The target is the acyl carrier protein of Bdellovibrio bacteriovorus.

Target sequence: MAIHPKVKDIIVEQLGVDPDKVKAEASFIDDLGADSLDIVELVMAMEEEFDLEIPDEDAEKLKTVQDVASYLEKKGKA

Starting nanobody (VHH), numbered sequentially along the chain: EVQLVESGGGLVKPGGSLRLSCAASGRTFEDLYLAWFRQAPGKEREFVSAITRRGRTLYADSVKGRFTISRDNAKNSLYLQMNSLRAEDTAVYYCAASSTGRRLRRAEYWEYWGQGTLVTVSS

Folding the sequences together gives this model.
């Protein structure tokens, strides 16, 4: 599954991870080493990059790279 | 081009409250990301809280639920309401601003800094 390049770039930048580890199924916490604040920052970076608001109730459900990609695609942003 | 001035620091007992303010001159706050950092003696500058241009907030776990960041673009001001203060909150508190919104918890990514205001929490 292809990940939008900007989504991948943001994840790599915000989490400081190897781009090769940013796969669709990767969990931010379990696979990419994020803590809870990293997740909040990631959501904020996505809001800035894609010019949208992500309510807290939606942000809580974004656990994997695919979750973020699907959310942005559903919102017509990626 | 932006000058930031903090105020509101002081001596307070544990369990007390303080409200910090940061005023800007030179340009308006509305296009800026804003943050509070703090530095205790002998420690590195530590992230406290940030607020985006749209009002979304981020808090360090150690202050979440006790501190509230807010901004008033009309008054060109940033605030930090600090409740339930503890001895470990003792530090110089710094206001920061940046035109970019990446890596908000990293002090090196912030462009403009105030001079700091001292908060002492002691019996």
């Amino acid at each position: 599954m292809a990940i939008h390049p900007k989504v991948k770039d943001i994840i790599v930048e915000q989490l400081g991870v190897d781009p090769d580890k940013v796969k669709a199924e990767a969990s931010f916490i379990d696979d990419l080493g994020a803590d809870s604040l990293d997740i909040v920052e990631l959501v904020m970076a996505m809001e800035e990059e894609f010019d949208l608001e992500i309510p807290d109730e939606d942000a809580e459900k974004l656990k994997t790279v695919q979750d973020v990609a699907s959310y942005l695609e559903k919102k017509g942003k990626a | 081009e932006v000058q930031l001035v903090e105020s509101g620091g002081g001596l307070v007992k544990p369990g007390g409250s303080l409200r910090l303010s940061c005023a800007a001159s030179g340009r308006t706050f509305e296009d800026l990301y804003l943050a509070w950092f703090r530095q205790a003696p002998g420690k590195e500058r530590e992230f406290v809280s940030a607020i985006t241009r749209r009002g979304r907030t981020l808090y360090a776990d150690s202050v979440k639920g006790r501190f509230t960041i807010s901004r008033d673009n009309a008054k060109n001001s940033l605030y930090l309401q600090m409740n339930s203060l503890r001895a470990e909150d003792t530090a110089v508190y710094y206001c920061a601003a940046s035109s970019t919104g990446r890596r908000l918890r990293r002090a090196e990514y912030w462009e403009y800094w105030g001079q700091g205001t001292l908060v002492t929490v002691s019996s």

The structures and binding outcomes described here all come from computation, and none has been measured.

The first step makes two substitutions in the binder's CDR2, R53→Y/L58→W, and predicted affinity falls sharply. In the starting design, R53 forms a salt bridge with target E48, while L58 lies against target L37, V40, E41 and M44, a largely hydrophobic stretch of helix. The variant has no reliable bound pose, so its contacts are unknown. Losing a charge pair and crowding the helix with tryptophan are both plausible causes. The starting sequence remains the working design.

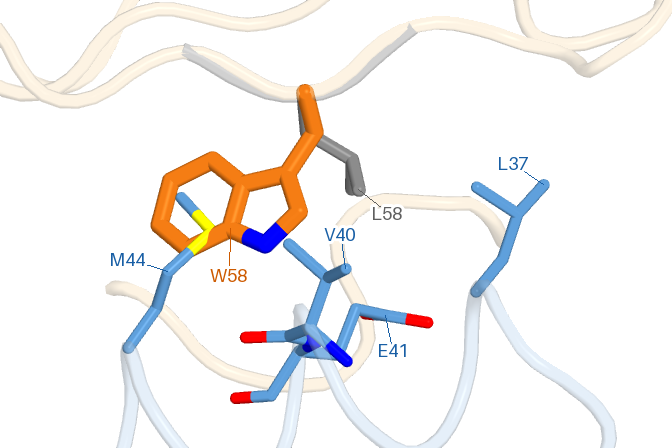
L58→W is laid onto the earlier design's pose, with the old side chain in gray, the new one in orange and target L37, V40, E41 and M44 in blue. Each close-up shows one of several predicted models, with close polar atoms joined by dashes; some don't hold up in repeat predictions, and the text doesn't count them.

With R54→G/R105→Y, the binder is far less likely to bind, by the model. R54 in CDR2 pairs with target D51 and hydrogen-bonds to the backbone of target L52. R105 in CDR3 reaches a cluster of target acids, D35, D38 and E41. Neither replacement carries a charge, and the variant cannot be placed with confidence, which suggests that at least one of these arginines helps to locate the binder on this acidic surface.

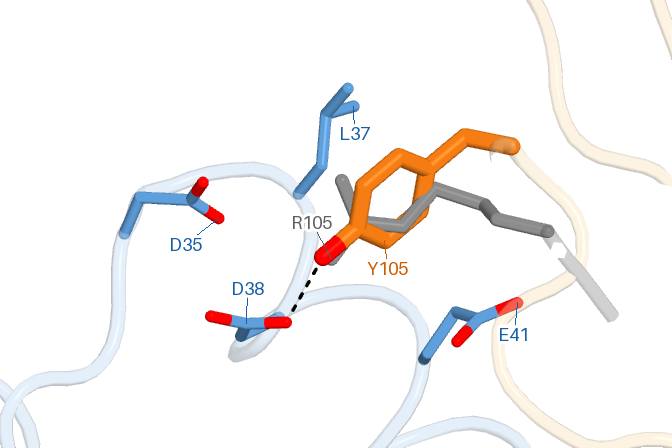
R105→Y is shown with target D35, L37, D38 and E41.

Y59→F/R103→L leaves predicted affinity about level. Position 59 in CDR2 only grazes target L37, with or without its hydroxyl. In CDR3, R103 hydrogen-bonds to target E13 and Q14. Leucine gives up those bonds but still rests against Q14, and its backbone bonds to target E41. Binder R102 and R105 also lose some packing. The charge at 103 seems dispensable, but the pair is not kept.

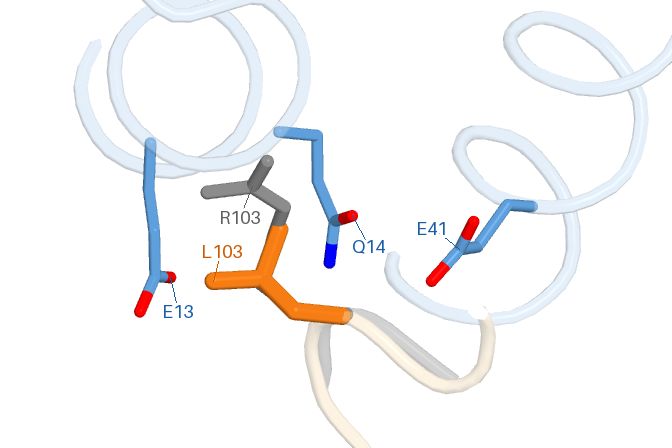
R103→L is shown with target E13, Q14 and E41.

The next step, T52→I/R105→N, underperforms in silico. T52 in CDR2 sits against target M44, which might seem a natural partner for isoleucine, but the variant yields no dependable pose in which to check. Asparagine is short and neutral and cannot reproduce the salt bridges from R105 to target D35, D38 and E41. That is a likely cost, though the two substitutions cannot be separated.

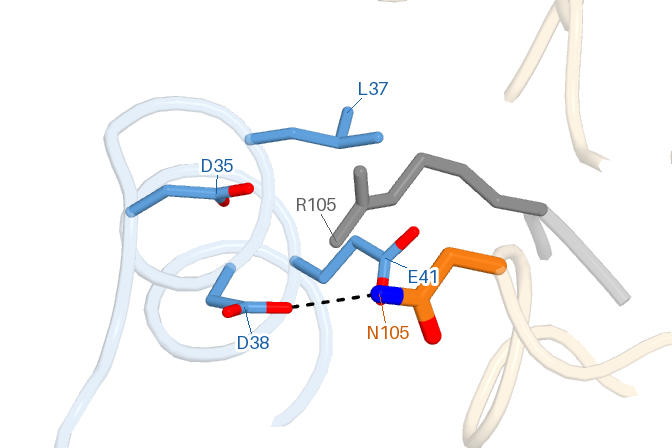
R105→N appears beside target D35, L37, D38 and E41.

Under Y33→I/Y59→N, predicted affinity rises. Y33 in CDR1 both touches and hydrogen-bonds to target E48, and isoleucine keeps only the packing. N59 brushes target L37 as lightly as tyrosine does. Elsewhere, binder T52 now meets target E48 and binder Y109 bonds to target E13, while R105 loses its bridge to target D35 and some packing against E41. A smaller side chain at 33 may let CDR2 settle closer, but either substitution could be responsible. Both enter the working design.

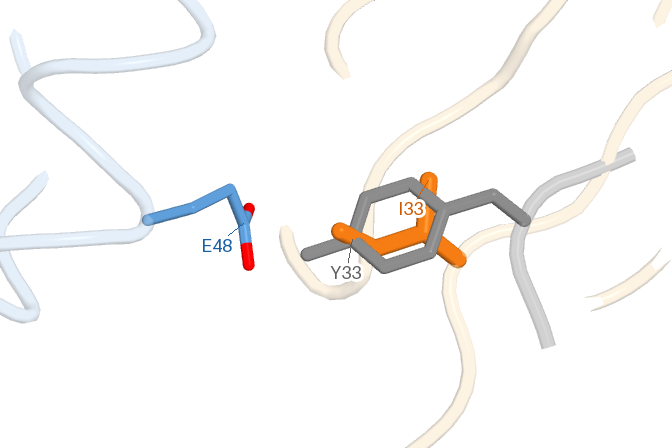
Y33→I is shown with target E48.

D31→L/L58→I makes the binder less likely to bind, by the model. Position 31 in CDR1 has no lasting contact with the target in either form. I58 covers target V40, E41 and M44 as leucine does, and also reaches L37, but the newly gained contacts of binder T52 and Y109 disappear. The local packing does not explain the decline.

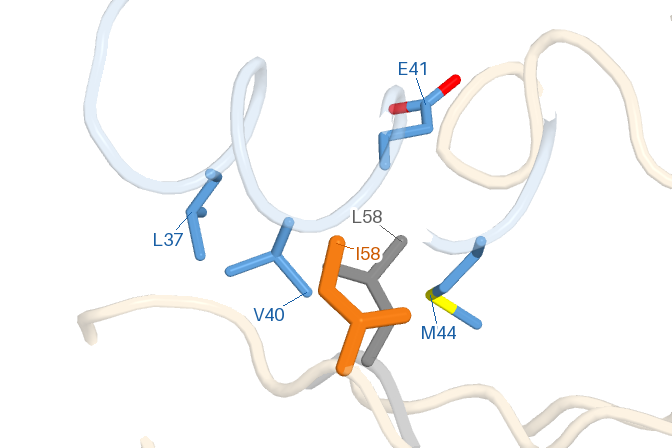
L58→I is drawn against target L37, V40, E41 and M44.

With R54→H/R102→Y, predicted affinity falls. Histidine hydrogen-bonds to target E48 and D51 but lacks arginine's salt bridge to D51 and its bond to the target backbone at L52. In CDR3, R102 bridges target E13 and E49 and lies against I10, whereas tyrosine touches E13 and A45 and offers E49 only a hydrogen bond. Both substitutions trade charge pairs for neutral contacts, perhaps with too little new packing to compensate.

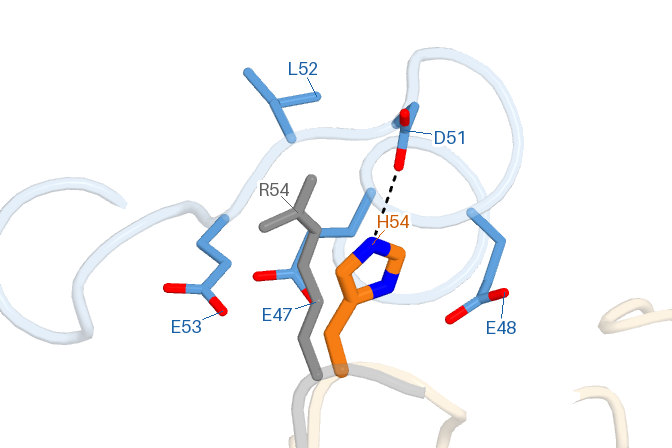
R54→H is shown with target E47, E48, D51, L52 and E53.

R54→K/L58→V underperforms the working design in silico. Lysine preserves the salt bridge to target D51 but loses arginine's bonds to the target backbone and its packing against L52 and E53. The shorter valine holds target V40 and M44 but no longer reaches E41, and the backbone bonds from binder L104 and R105 to that glutamate also go. Keeping charge and hydrophobicity is apparently insufficient when the side chains cover less surface.

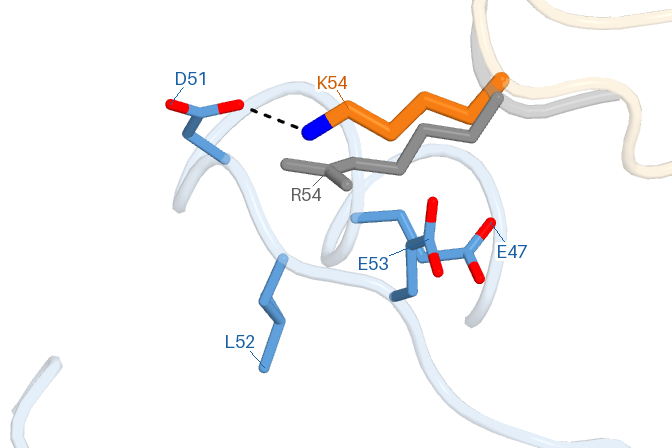
R54→K appears with target E47, D51, L52 and E53.

A binder carrying R54→H/G101→D is less likely to bind, by the model. Histidine again replaces the salt bridge to target D51 with hydrogen bonds to E48 and D51. G101 in CDR3 scarcely meets target A45 and E48, while aspartate presses against both and brings its negative charge close to E48. Repulsion there could add to a cost at 54, though neither effect is isolated.

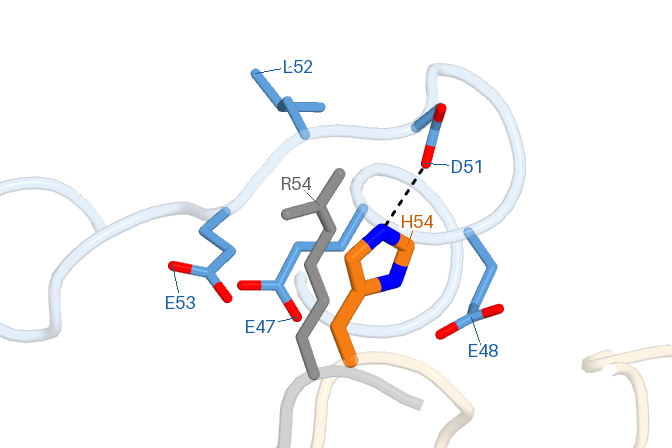
R54→H is drawn among target E47, E48, D51, L52 and E53.

I33→R/L58→R underperforms by a wide margin in silico. I33 rests on target E48 and L58 on target V40, E41 and M44, and with arginines in their place the model finds no convincing pose. Added positive charge is not automatically useful against an acidic target. At 58 it would face mostly nonpolar side chains, where burying a charge is probably costly.

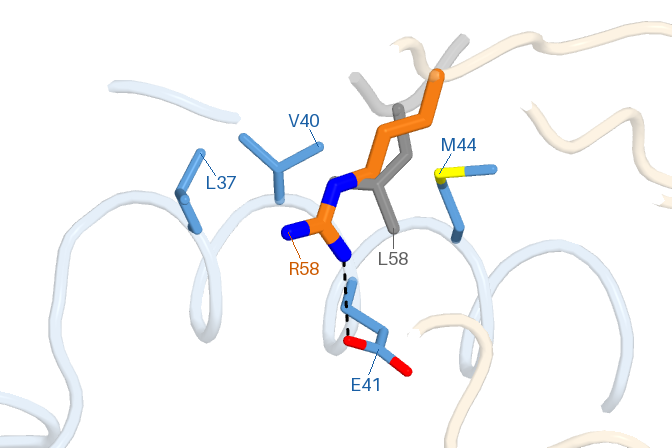
L58→R is shown with target L37, V40, E41 and M44.

After L58→W/R103→E, predicted affinity falls steeply, and the bound arrangement is again uncertain. Tryptophan may be too large for leucine's place against target V40 and M44, as both variants containing it lack a reliable pose. Glutamate at 103 would also put a negative charge beside target E13, which arginine touches and hydrogen-bonds to. Either could account for the loss.

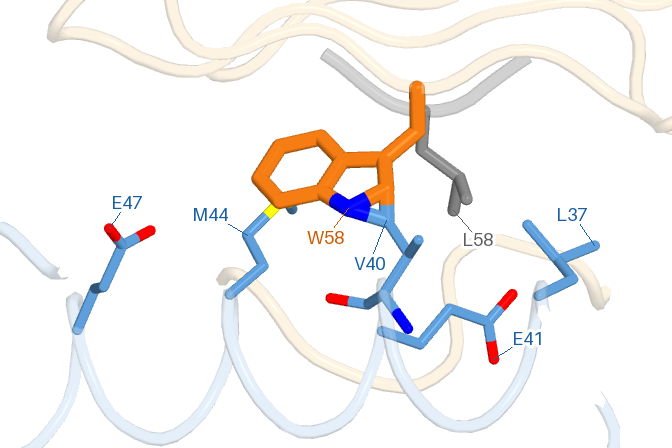
L58→W appears with target L37, V40, E41, M44 and E47.

With R54→F/E111→D, predicted affinity rises sharply. Phenylalanine gives up the salt bridge and hydrogen bonds of R54 and instead spreads across target E47, E48, D51, L52 and E53. Its neighbor on the binder, R53, takes over the bridge to D51 and gains packing and a backbone hydrogen bond with E48, while binder Y109 loses its bond to target E13. Acidic residues have methylene groups and backbone against which a flat ring can lie, and this patch seems to reward such coverage. Position 111 in CDR3 stays clear of lasting contact before and after, so F54 is the likelier cause, although it is not tested alone. The working design takes both substitutions.

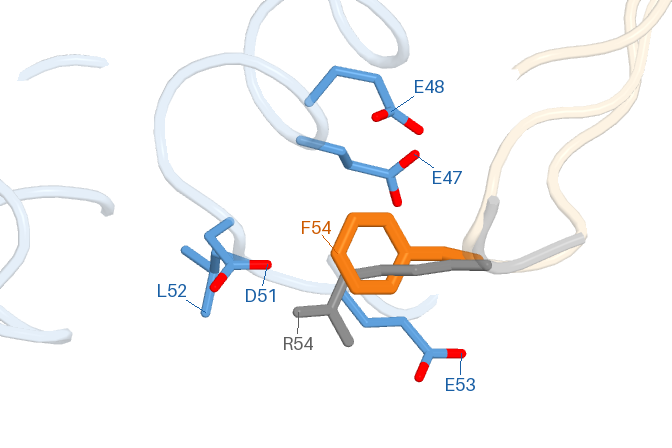
R54→F is shown with target E47, E48, D51, L52 and E53.

R53→S/R105→K leaves the binder much less likely to bind, by the model. Serine still hydrogen-bonds to target E48 but loses the salt bridges to E48 and D51. Lysine at 105 keeps the packing on target L37 and the bridge to E41, but not the bridge to D38. Arginine's broad guanidinium group can engage two carboxylates at once, and losing that at both positions plausibly explains the drop.

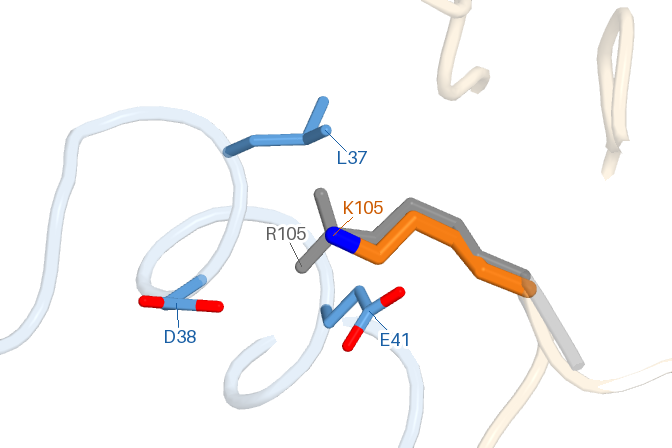
R105→K is drawn with target L37, D38 and E41.

The step I33→N/F54→R strongly underperforms in silico. Asparagine hardly reaches target E48, where isoleucine packs. The restored arginine pairs with target D51 but covers only that residue in place of the ring's broad patch, and binder R53 loses its own bridge to D51. The two arginines may compete for one partner, though the change at 33 could also contribute.

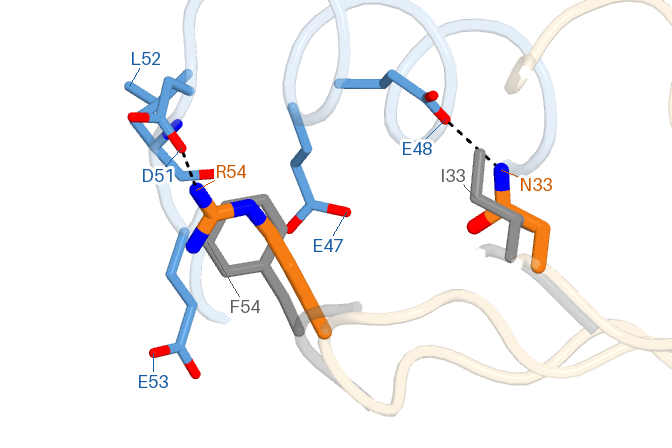
F54→R and I33→N are shown with target E47, E48, D51, L52 and E53.

Under I33→K/F54→I, predicted affinity falls a long way. Lysine gains a salt bridge to target E48, but binder T52 and R53 both lose their packing on that residue. Isoleucine at 54 touches only target E47 and E53. The new charge pair does not make up for these losses, and hydrophobicity at 54 may be insufficient without the ring's breadth.

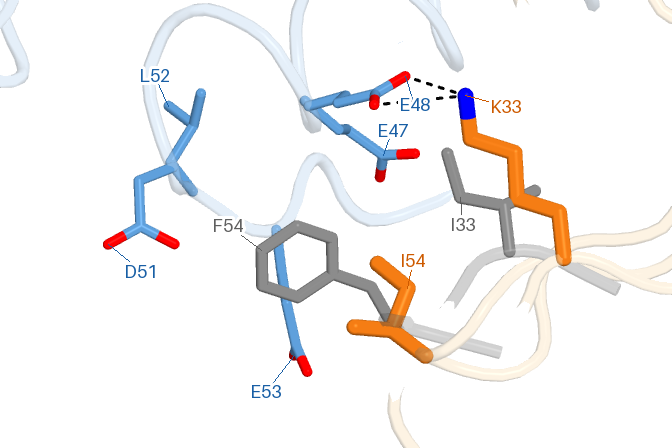
F54→I and I33→K appear with target E47, E48, D51, L52 and E53.

With I33→F/F54→R, the binder is far less likely to bind, by the model. F33 lies against target E48 as isoleucine does, and R54 bridges target E48 and D51, but packing at 54 shrinks to D51 alone. Binder T52 and R53 again lose contacts with E48. All three variants that remove F54 fare much worse, which points to the ring, although each also replaces I33.

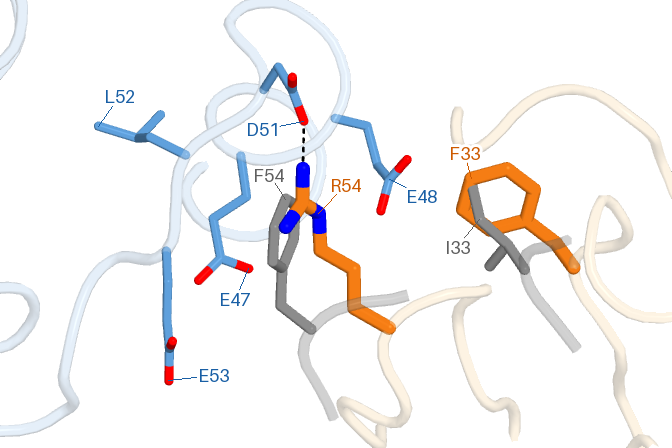
F54→R and I33→F are drawn among target E47, E48, D51, L52 and E53.

G101→F/L104→R underperforms heavily in silico. Phenylalanine settles against target E41, M44, A45 and E48, a surface that glycine at most grazes. In the same CDR3 loop, L104 rests on target M44 and bonds through its backbone to E41, while arginine only skims E41. The ring may displace residue 104, or arginine may suit the methionine poorly.

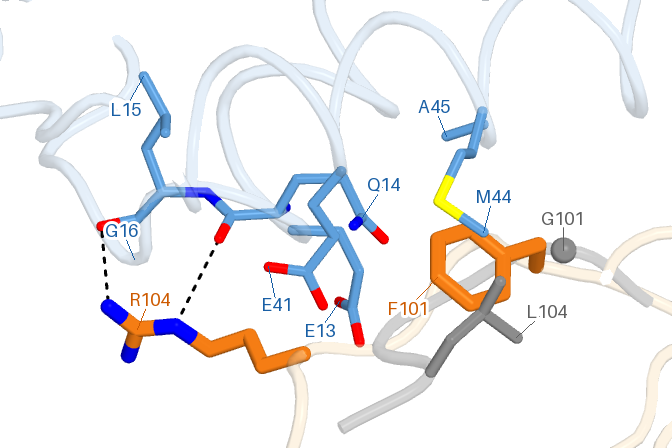
G101→F and L104→R are shown with target E13, Q14, E41, M44 and A45.

R53→K/T57→W performs on a par with the working design in silico. Lysine keeps the bridge to target D51 but drops arginine's contacts with E48. Position 57 in CDR2 only brushes target V40 and M44 with either side chain. The contacts do not explain why the losses cost so little, though a positive charge near D51 may be what matters most at 53. Neither substitution is kept.

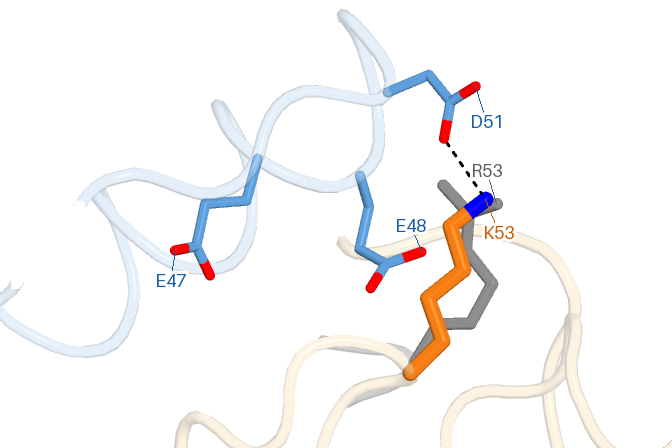
R53→K appears beside target E47, E48 and D51.

With R56→M/R102→W, predicted affinity falls sharply. In CDR2, methionine retains the packing of R56 on target V43, M44 and E47 but loses its salt bridges to E47 and D56 and its bond to the target backbone at I54. Tryptophan at 102 covers target D9, I10 and E13 and hydrogen-bonds to E49, without arginine's bridges to E13 and E49. Packing largely survives, so the missing charges are the likely cause.

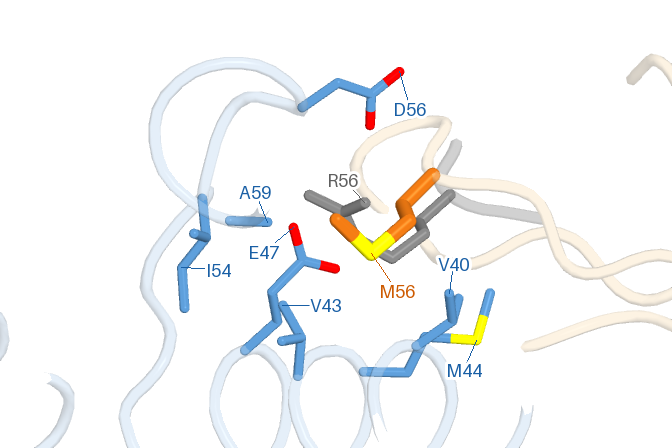
R56→M is shown with target V43, M44, E47, I54 and D56.

The best design overall carries Y33→I/R54→F/Y59→N/E111→D. It far outperforms the starting nanobody in silico, and its interface is predicted with moderate confidence.

Final sequence: EVQLVESGGGLVKPGGSLRLSCAASGRTFEDLILAWFRQAPGKEREFVSAITRFGRTLNADSVKGRFTISRDNAKNSLYLQMNSLRAEDTAVYYCAASSTGRRLRRAEYWDYWGQGTLVTVSS

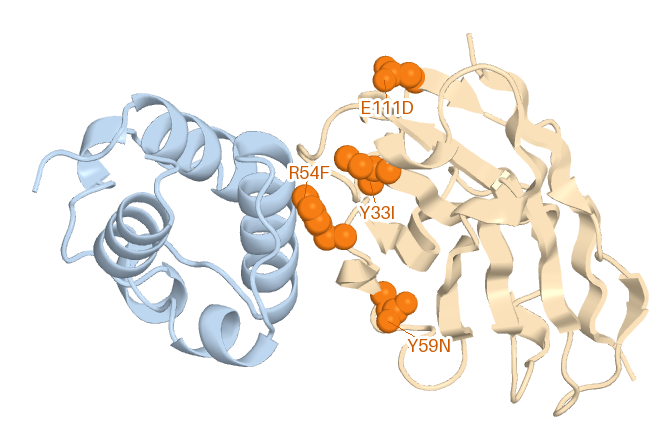
The whole final complex is shown with the target in pale blue, the binder in pale orange and the side chains that differ from the start as orange spheres.

Against this target, the predictions favor positive charges that meet specific carboxylates, arranged around a small hydrophobic center. Binder R56 pairs with target E47 and D56, R102 with target E13 and E49, and R105 with target D38 and E41. Binder position 53 appears to accept arginine or lysine for target D51. In the center, the model prefers leucines at binder 58 and 104 against target M44. It also favors phenylalanine at 54, lying across the target's E47 to E53 stretch, together with a compact hydrophobic isoleucine at 33. Binder positions 57 and 59 seem tolerant, and 103 accepts leucine.

The predictions disfavor replacing the arginines at 56, 102 or 105, changing the size, branching or charge of L58, placing acids at 101 or 103 beside target glutamates, and adding positive charge at 33 or 104. Because every substitution is tested as part of a pair, these preferences for single positions remain inferences.